The starting design is a 76-residue helical minibinder aimed at an anti-sigma factor antagonist from Actinomadura. Every structure here is a model, and every verdict on binding comes from a computed assessment of the interface rather than a measurement.

Target sequence: MRPTPSVLRVYRADDCDIVSFPAEVDLLNDQKIRTQLLWLLNTNPRAVILDLSGTRFCAACGVDAIFRACIRAKALGIRVGLLSPNGGPVSRIIQVTGLNRAIPTTTDRSEALSAVHTTT

Starting binder sequence: SELVRQQRALFRRMKRALDEAVAEARRRGLSQAQIDRLRKSYRIRKGLLARRVGEPYDYDEALEIFEAHLAHILRQ

Computed backbone of the complex, before any changes:
């Protein structure tokens, strides 16, 4: 048996899968992140929140992984929200790359949950 | 346009920062894997920012974030 440690932690709240990203996202772990995001989306959840509130560093590869996951989620009819850190370098890369324009983005968990719970 | 010209200037500055980081990695005898990560970081970041061609954003801050990431790779 060869267990592979999970990089993303996933839990449910309010009928939504919340995906906690690690403190650092870079080329050393981005392939595991991409694989786990693909597997999660393939379970066809109703909504996903990508939680970067505990992330202190996010390289461009992590932003790219999130963009690609959002494209796939839209194709599958899955609602996606982004929970950003409140300030700091990760918040700045989200803004500079325009990720916050592609995905509903907030710094407040309850607001993130509301954004993905739109009525029909 | 002025915004396209500003982004081209940003990409030239990013390339110069990459070349300096690669040269530094070679002087320190760092691994080929670290050098490959420096180059891949440039390619991905440039691709993400290219989606914003013609848009206003903080080009100096984009460069600072990229430089900080190169420094992060050099320390790995």
């Amino acid at each position: 048996m060869r267990p592979t440690p999970s990089v993303l932690r996933v839990y449910r709240a309010d009928d939504c899968d919340i995906v906690s990203f690690p403190a650092e996202v870079d080329l050393l772990n981005d392939q595991k992140i991409r694989t786990q995001l693909l597997w999660l989306l393939n379970t066809n959840p109703r909504a996903v929140i990508l939680d970067l509130s505990g992330t202190r560093f996010c390289a461009a590869c992590g932003v790219d992984a999130i963009f690609r996951a959002c494209i796939r989620a839209k194709a599958l009819g899955i609602r996606v929200g982004l929970l950003s850190p409140n300030g700091g370098p990760v918040s700045r890369i989200i803004q500079v790359t325009g990720l916050n324009r592609a995905i509903p983005t907030t710094t407040d968990r309850s607001e993130a949950l509301s954004a993905v719970h739109t009525t029909t | 346009s002025e915004l396209v010209r500003q982004q081209r200037a940003l990409f030239r500055r990013m390339k110069r920062a990459l070349d300096e980081a690669v040269a530094e990695a070679r002087r320190r005898g760092l691994s080929q894997a670290q050098i490959d990560r420096l180059r891949k970081s440039y390619r991905i970041r440039k691709g993400l920012l290219a989606r914003r061609v013609g848009e206003p954003y903080d080009y100096d801050e984009a460069l600072e974030i990229f430089e900080a990431h190169l420094a992060h790779i050099l320390r790995q």

The binder's second helix runs from target Leu27 and Leu28, past Ala60 and Phe67, to the region around Val96. Its third helix lies against target Arg92, Ile93, Val96 and Phe57, ending near Asp26. This design is the current lead to begin with, and each candidate is built from and compared with the lead of the moment.

## Candidate 1

Leucine 48 goes to isoleucine and histidine 72 to arginine. Leu48, in the second helix, packs against target Ala60, Val63, Asp64 and Phe67. His72, in the third, hydrogen-bonds to target Asp26 and touches Phe57. The predicted effect is strongly negative, so both are dropped.

Arg72 forms salt bridges with target Glu24 and Asp26, but Ile48 trades Phe67 for Thr97, and binder Arg52 loses contact with Thr97. The altered packing may be costly in this setting, though the substitutions cannot be separated.

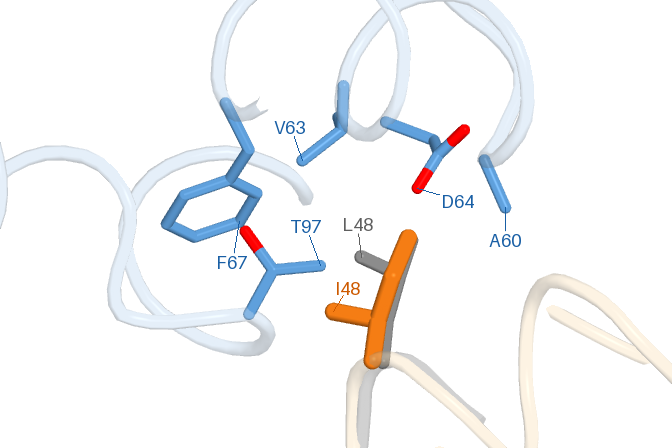
Leucine 48 to isoleucine near target Val63, Phe67 and Thr97, with the old side chain gray, the new one orange and target residues blue. Here and below, any dashes link polar atoms that lie close in one sampled model; the text counts only contacts that most of the models share.

## Candidate 2

Histidine 72 to arginine now comes with histidine 69 to glutamate. His69, a turn earlier in the helix, rests on target Phe57 and Ala59. The pair is predicted to boost binding greatly and becomes the current lead.

Glu69 keeps those contacts and adds a hydrogen bond to the target's Ala60 backbone, while Arg72 again bridges Glu24 and Asp26. Since Arg72 also appeared in the previous candidate, a flexible replacement for the histidine ring at 69 may be the more important change.

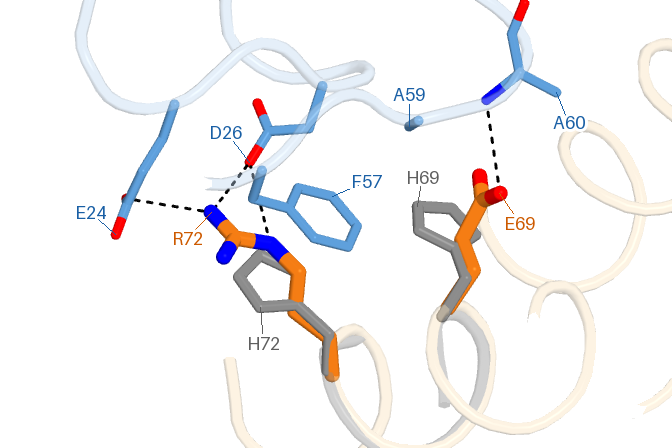
Histidine 69 to glutamate and histidine 72 to arginine, with target Glu24, Asp26, Phe57 and Ala60.

## Candidate 3

Here arginine 52 becomes serine and arginine 72 becomes threonine. Arg52, on the second helix, hydrogen-bonds to the backbone of target Gln95 and Val96 and packs on Thr97 and Gly98, despite the like charge of target Arg101 nearby. Arg72 holds the acidic pair. Predicted binding falls sharply, and the lead stays.

The model cannot place this binder reliably. Serine is probably too short to reach those backbone groups, and threonine cannot form salt bridges.

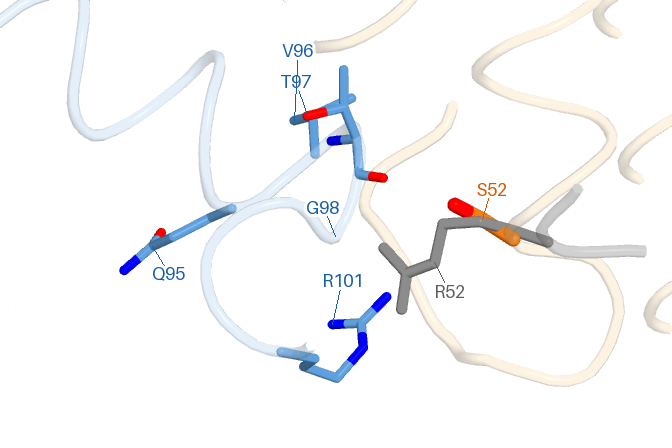
Arginine 52 to serine, with target Gln95, Val96, Thr97 and Arg101.

## Candidate 4

Two second-helix positions change: isoleucine 44 to threonine and leucine 49 to isoleucine. Ile44 covers target Ala60 and Cys61, while Leu49 grazes Val96. Together they are predicted to diminish binding severely, and neither is kept.

Thr44 touches only Ala60, and Ile49 has no consistent partner. A smaller, more polar residue at 44 plausibly leaves this nonpolar patch poorly covered.

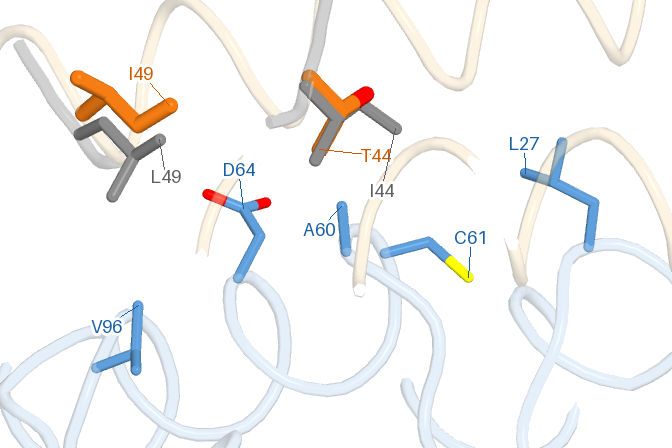
Isoleucine 44 to threonine and leucine 49 to isoleucine, with target Ala60, Cys61 and Val96.

## Candidate 5

The substitutions are arginine 45 to proline and glutamate 64 to aspartate. Arg45 lies against target Ala60 and Ile93, and binder Glu64 just brushes target Arg92. The predicted effect is large and negative, leaving the lead in place.

No dependable bound arrangement emerges. Proline lacks the backbone NH that a helix needs, so it likely distorts the second helix in the middle of the interface.

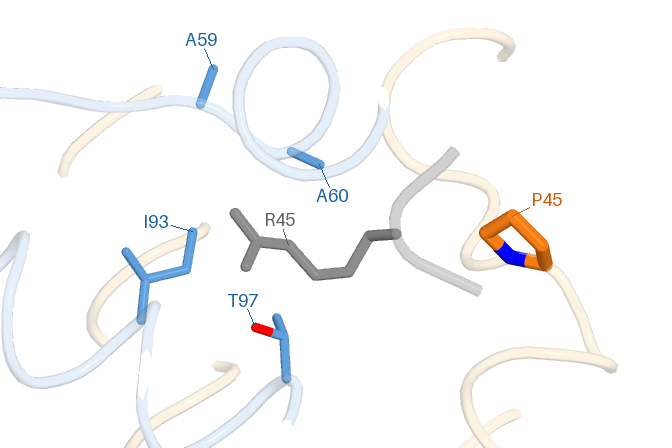
Arginine 45 to proline, laid onto the earlier design's pose, with target Ala60 and Ile93.

## Candidate 6

Glutamate 55 changes to glutamine and glutamate 69 to isoleucine. Glu55, in a loop, forms a salt bridge with target Arg101, and Glu69 contacts target Phe57, Ala59 and the Ala60 backbone. This is predicted to diminish binding heavily and is set aside.

The binder's position is again uncertain. Losing the charge at 55 could be responsible, as could a poor fit of isoleucine, which branches close to the backbone.

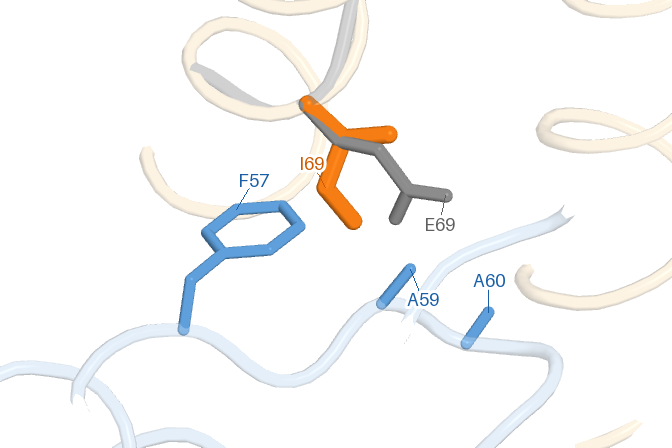
Glutamate 69 to isoleucine, laid onto the earlier design's pose, with target Phe57, Ala59 and Ala60.

## Candidate 7

Next come arginine 45 to leucine and lysine 46 to arginine. Arg45 touches target Ala60 and Ile93, whereas Lys46 has no regular target contact. The predicted effect is positive, and this becomes the current lead.

Leu45 touches only Ala60, and Arg46 stays out of the interface. Binder Leu48 gains target Thr97, and Glu69 shifts its packing from Phe57 to Ala60. A helix-friendly, uncharged leucine probably suits this nonpolar spot, though it is not tested alone.

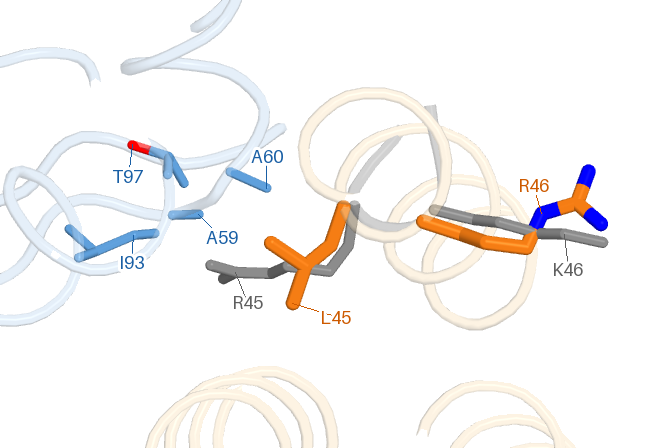
Arginine 45 to leucine and lysine 46 to arginine, with target Ala60, Ile93 and Thr97.

## Candidate 8

Leucine 48 becomes tryptophan and alanine 62 becomes asparagine. Leu48 sits among target Ala60, Val63, Asp64, Phe67 and Thr97, while Ala62 lightly touches Val96. Binding is predicted to be much weaker, so the lead stands.

Trp48 reaches target Leu99 and the Thr97 backbone but leaves Ala60 and Asp64, and Asn62 hydrogen-bonds to the Val96 backbone. Meanwhile binder Arg52 loses both backbone hydrogen bonds, and Leu49 leaves Val96. The added bulk seems to displace more useful contacts than it creates.

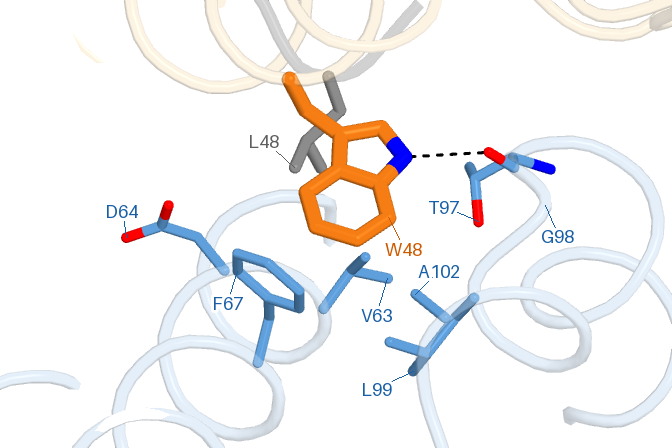
Leucine 48 to tryptophan, with target Val63, Phe67, Thr97 and Leu99.

## Candidate 9

This candidate takes leucine 49 to lysine and arginine 51 to asparagine. In the current lead, Leu49 packs on target Val96 and Arg51 pairs with target Asp64. The predicted effect is negative, and both are discarded.

Lys49 hydrogen-bonds to the Val96 backbone, but Asn51 finds no partner. Binder Arg52 swaps its bond to Gln95 for one to Thr97, and binder Glu64 pairs with target Arg92. These new polar contacts apparently fail to make up for the lost packing and salt bridge.

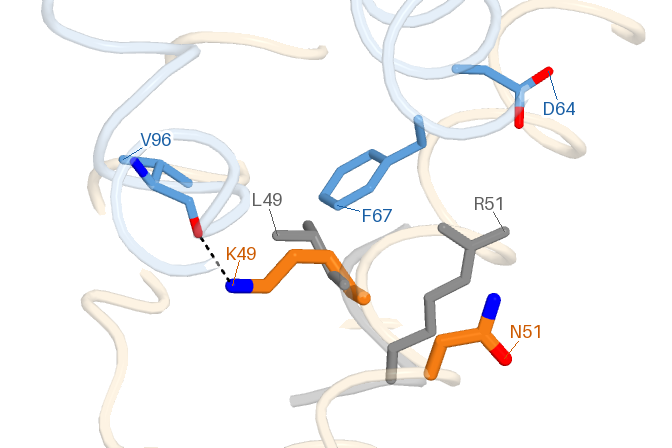
Leucine 49 to lysine and arginine 51 to asparagine, with target Asp64, Phe67 and Val96.

## Candidate 10

Leucine 49, against target Val96, goes to alanine, and glutamate 69, against target Ala59 and Ala60, goes to serine. The combination is predicted to diminish binding and is not carried forward.

Neither new residue keeps a stable contact, although binder Arg51 picks up target Phe67. Both are probably too short to span the gap.

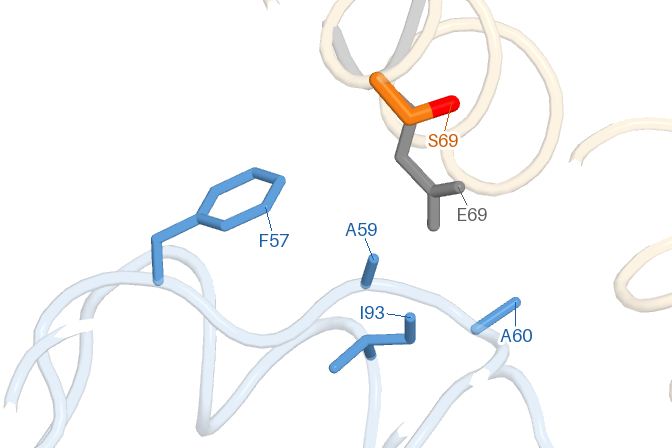
Glutamate 69 to serine, with target Phe57, Ala59 and Ala60.

## Candidate 11

Glutamate 69 becomes glutamine and arginine 72 returns to histidine. Glu69 bonds to the target's Ala60 backbone, and Arg72 bridges target Glu24 and Asp26. Predicted binding is essentially unchanged, so the lead remains.

Gln69 preserves the backbone bond, while His72 bonds to Asp26 and touches Phe57. Neither charge appears essential.

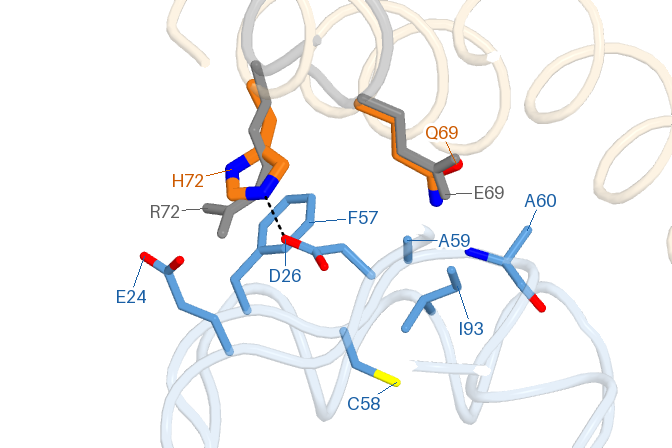
Glutamate 69 to glutamine and arginine 72 to histidine, with target Glu24, Asp26, Phe57 and Ala60.

## Candidate 12

Lysine 40, a second-helix residue resting on target Leu27, changes to methionine. Arginine 72, beside target Glu24, Asp26 and Phe57, changes to isoleucine. The predicted effect is neutral, and neither is adopted.

Met40 still touches Leu27, and Ile72 keeps only Phe57. Nonpolar contact seems sufficient at both positions.

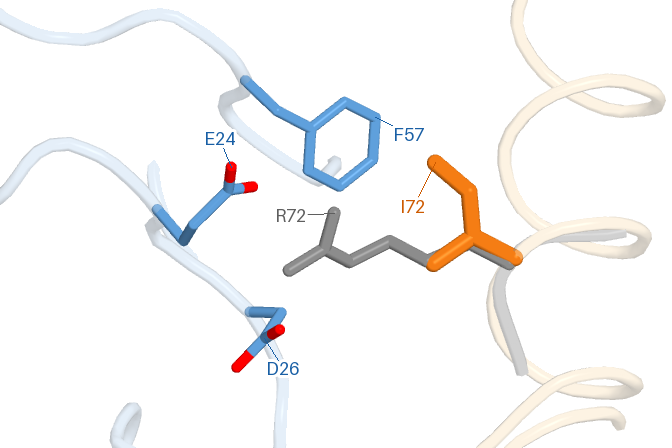
Arginine 72 to isoleucine, with target Glu24, Asp26 and Phe57.

## Candidate 13

Glutamate 69 to leucine is paired with arginine 72 to histidine, replacing the residues that bond to the target's Ala60 backbone and acidic pair. The prediction hardly moves, and the lead holds.

Leu69 packs on target Phe57 and Ala59, and His72 bonds to Asp26. Packing at 69 can apparently stand in for the hydrogen bond.

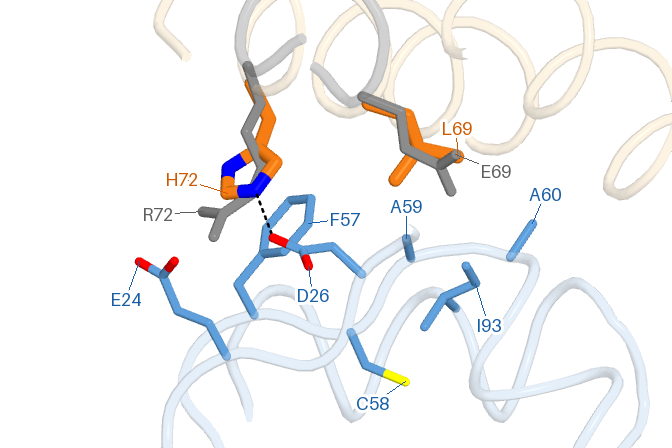
Glutamate 69 to leucine and arginine 72 to histidine, with target Asp26, Phe57, Ala59 and Ala60.

## Candidate 14

Glutamine 32, which has no lasting target contact, becomes arginine, and arginine 72, at target Glu24 and Asp26, becomes histidine. Binding is predicted to stay level, so the lead is retained.

Arg32 remains off the interface, His72 contacts target Asp26 and Phe57, and binder Glu69 regains Phe57. This nearly isolates position 72 and suggests that its salt bridges add little.

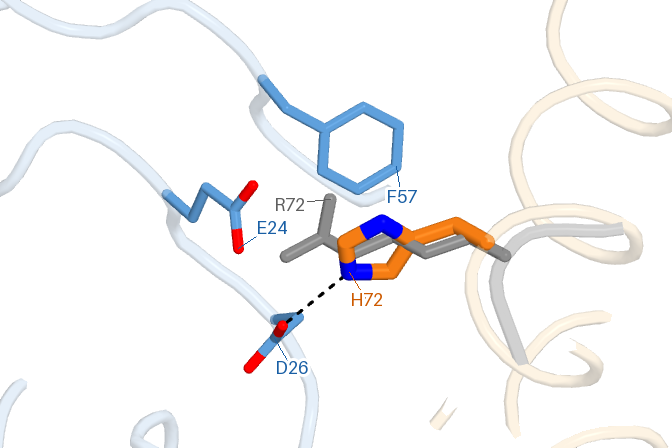
Arginine 72 to histidine, with target Glu24, Asp26 and Phe57.

## Candidate 15

Isoleucine 44 goes to leucine and glutamate 61 to aspartate. Ile44 touches target Ala60, Cys61 and Asp64. Binder Glu61, in the third helix, packs on target Val96 and forms a salt bridge with Arg92. The predicted effect is negligible, and the lead carries on.

Leu44 keeps Cys61 and Asp64, while Asp61 only skims its partners. Hydrophobic bulk at 44 seems to count for more than exact shape, and the salt bridge looks dispensable.

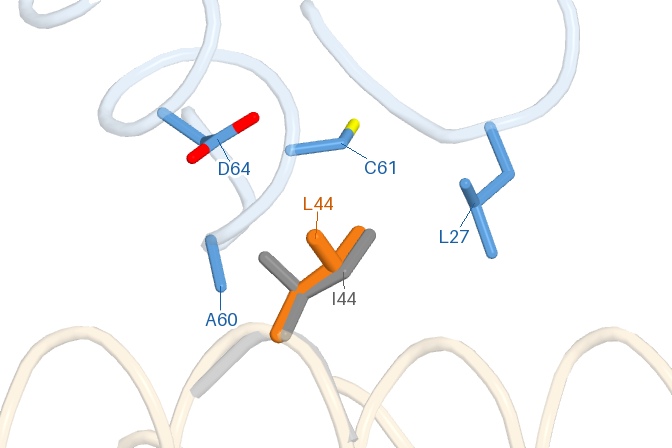
Isoleucine 44 to leucine, with target Ala60, Cys61 and Asp64.

## Candidate 16

The changes are lysine 40 to alanine and isoleucine 65 to valine. Lys40 touches target Leu27, and Ile65, in the third helix, covers target Arg92, Ile93 and Val96. Predicted binding is about the same, and neither is kept.

Ala40 retains a faint contact, and Val65 loses only Val96. Both sites appear to tolerate this trimming.

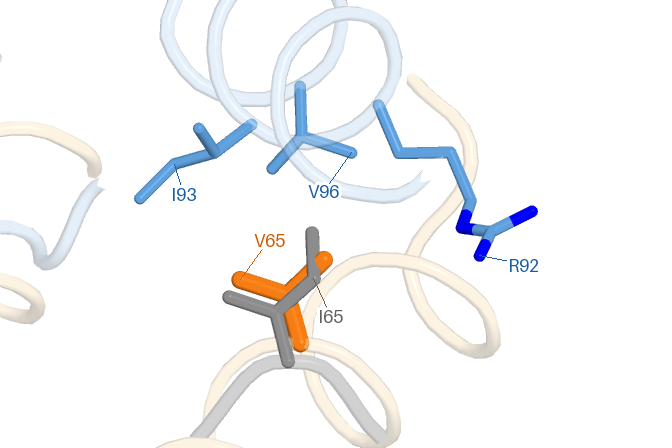
Isoleucine 65 to valine, with target Arg92, Ile93 and Val96.

## Candidate 17

Serine 1, free of the target, becomes asparagine, and glutamate 69, on target Ala59 and Ala60, becomes methionine. No real change is predicted, so the lead stays.

Asn1 is also free, and Met69 packs on both alanines without a hydrogen bond. Reach and flexibility probably matter more than polarity here.

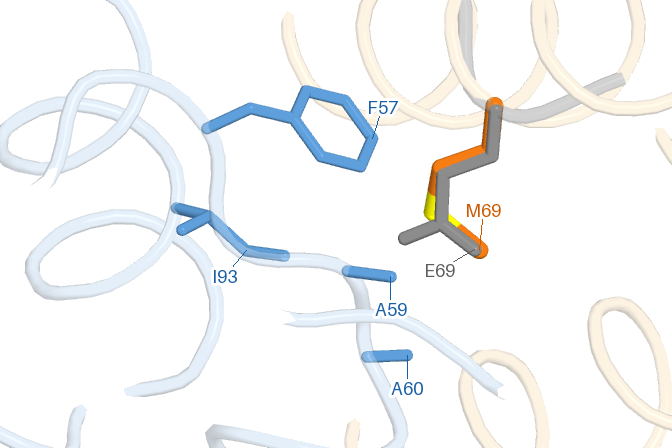
Glutamate 69 to methionine, with target Phe57, Ala59 and Ala60.

## Candidate 18

Isoleucine 44 changes to phenylalanine and leucine 48 to valine. Both touch target Ala60 and Asp64, with Ile44 also on Cys61 and Leu48 on Val63, Phe67 and Thr97. The predicted effect is neutral, and the pair is not adopted.

Phe44 extends to target Leu27 and Arg34, while Val48 gives up only Ala60. Binder Gln76 loses its bond to target Asp26. The larger residue may offset the smaller one a turn away.

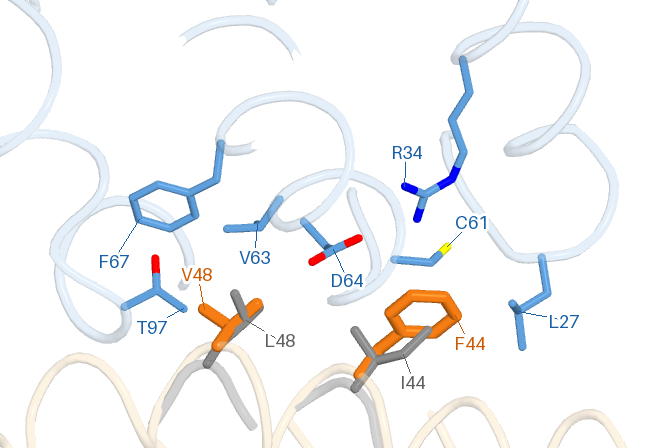
Isoleucine 44 to phenylalanine and leucine 48 to valine, with target Leu27, Arg34, Val63 and Phe67.

## Candidate 19

Leucine 48, in its patch beside target Phe67, goes to isoleucine, and glutamine 76 goes to lysine. The terminal Gln76 bonds to target Asp26 and touches Leu28. Predicted binding holds steady, as does the lead.

Lys76 forms salt bridges with target Glu24 and Asp26. Ile48 loses Phe67 just as in candidate 1, so that loss alone cannot explain the earlier drop. The contacts do not settle the difference.

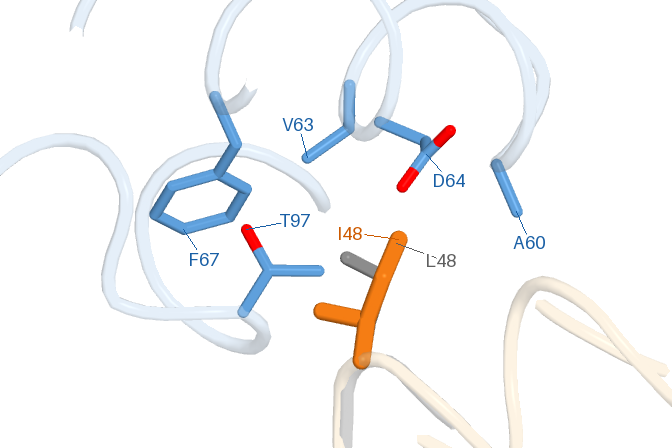
Leucine 48 to isoleucine, with target Val63, Phe67 and Thr97.

## What the target wants

The best design is candidate 7, predicted to bind far better than the start, with a confidently modelled interface. It carries arginine 45 to leucine, lysine 46 to arginine, histidine 69 to glutamate and histidine 72 to arginine.

Final binder sequence: SELVRQQRALFRRMKRALDEAVAEARRRGLSQAQIDRLRKSYRILRGLLARRVGEPYDYDEALEIFEAELARILRQ

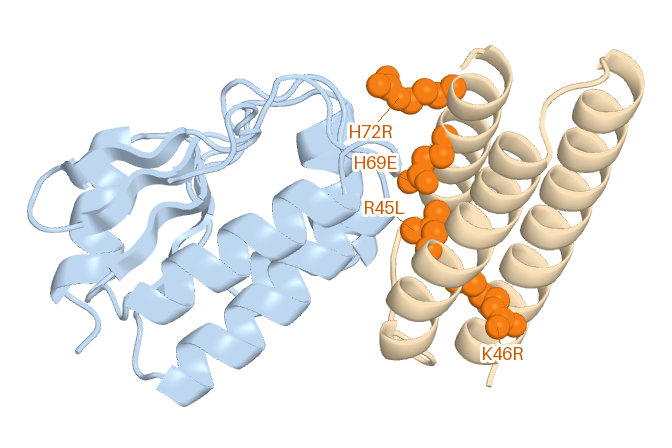
The whole final complex, with the target pale blue, the binder pale orange and side chains that differ from the start as orange spheres.

Since substitutions come in pairs, preferences at single positions are inferences. The predictions favor a hydrophobic face on the binder's second helix: a sizeable nonpolar residue at 44 over target Cys61, leucine at 45 on Ala60, a medium aliphatic residue at 48 by Val63 and Thr97, and leucine at 49 on Val96. They also favor keeping binder Arg51 by target Asp64, Arg52 on the Gln95 and Val96 backbone, and Glu55 by Arg101.

On the third helix, the predictions favor isoleucine or valine at 65 against target Ile93, and glutamate, glutamine, leucine or methionine at 69 against Ala59. Positions 40, 61, 72 and 76 are more forgiving, and salt bridges to target Glu24 and Asp26 look optional. They argue against proline at 45, tryptophan at 48, isoleucine at 69, and short side chains such as threonine at 44, alanine at 49 and serine at 52 or 69.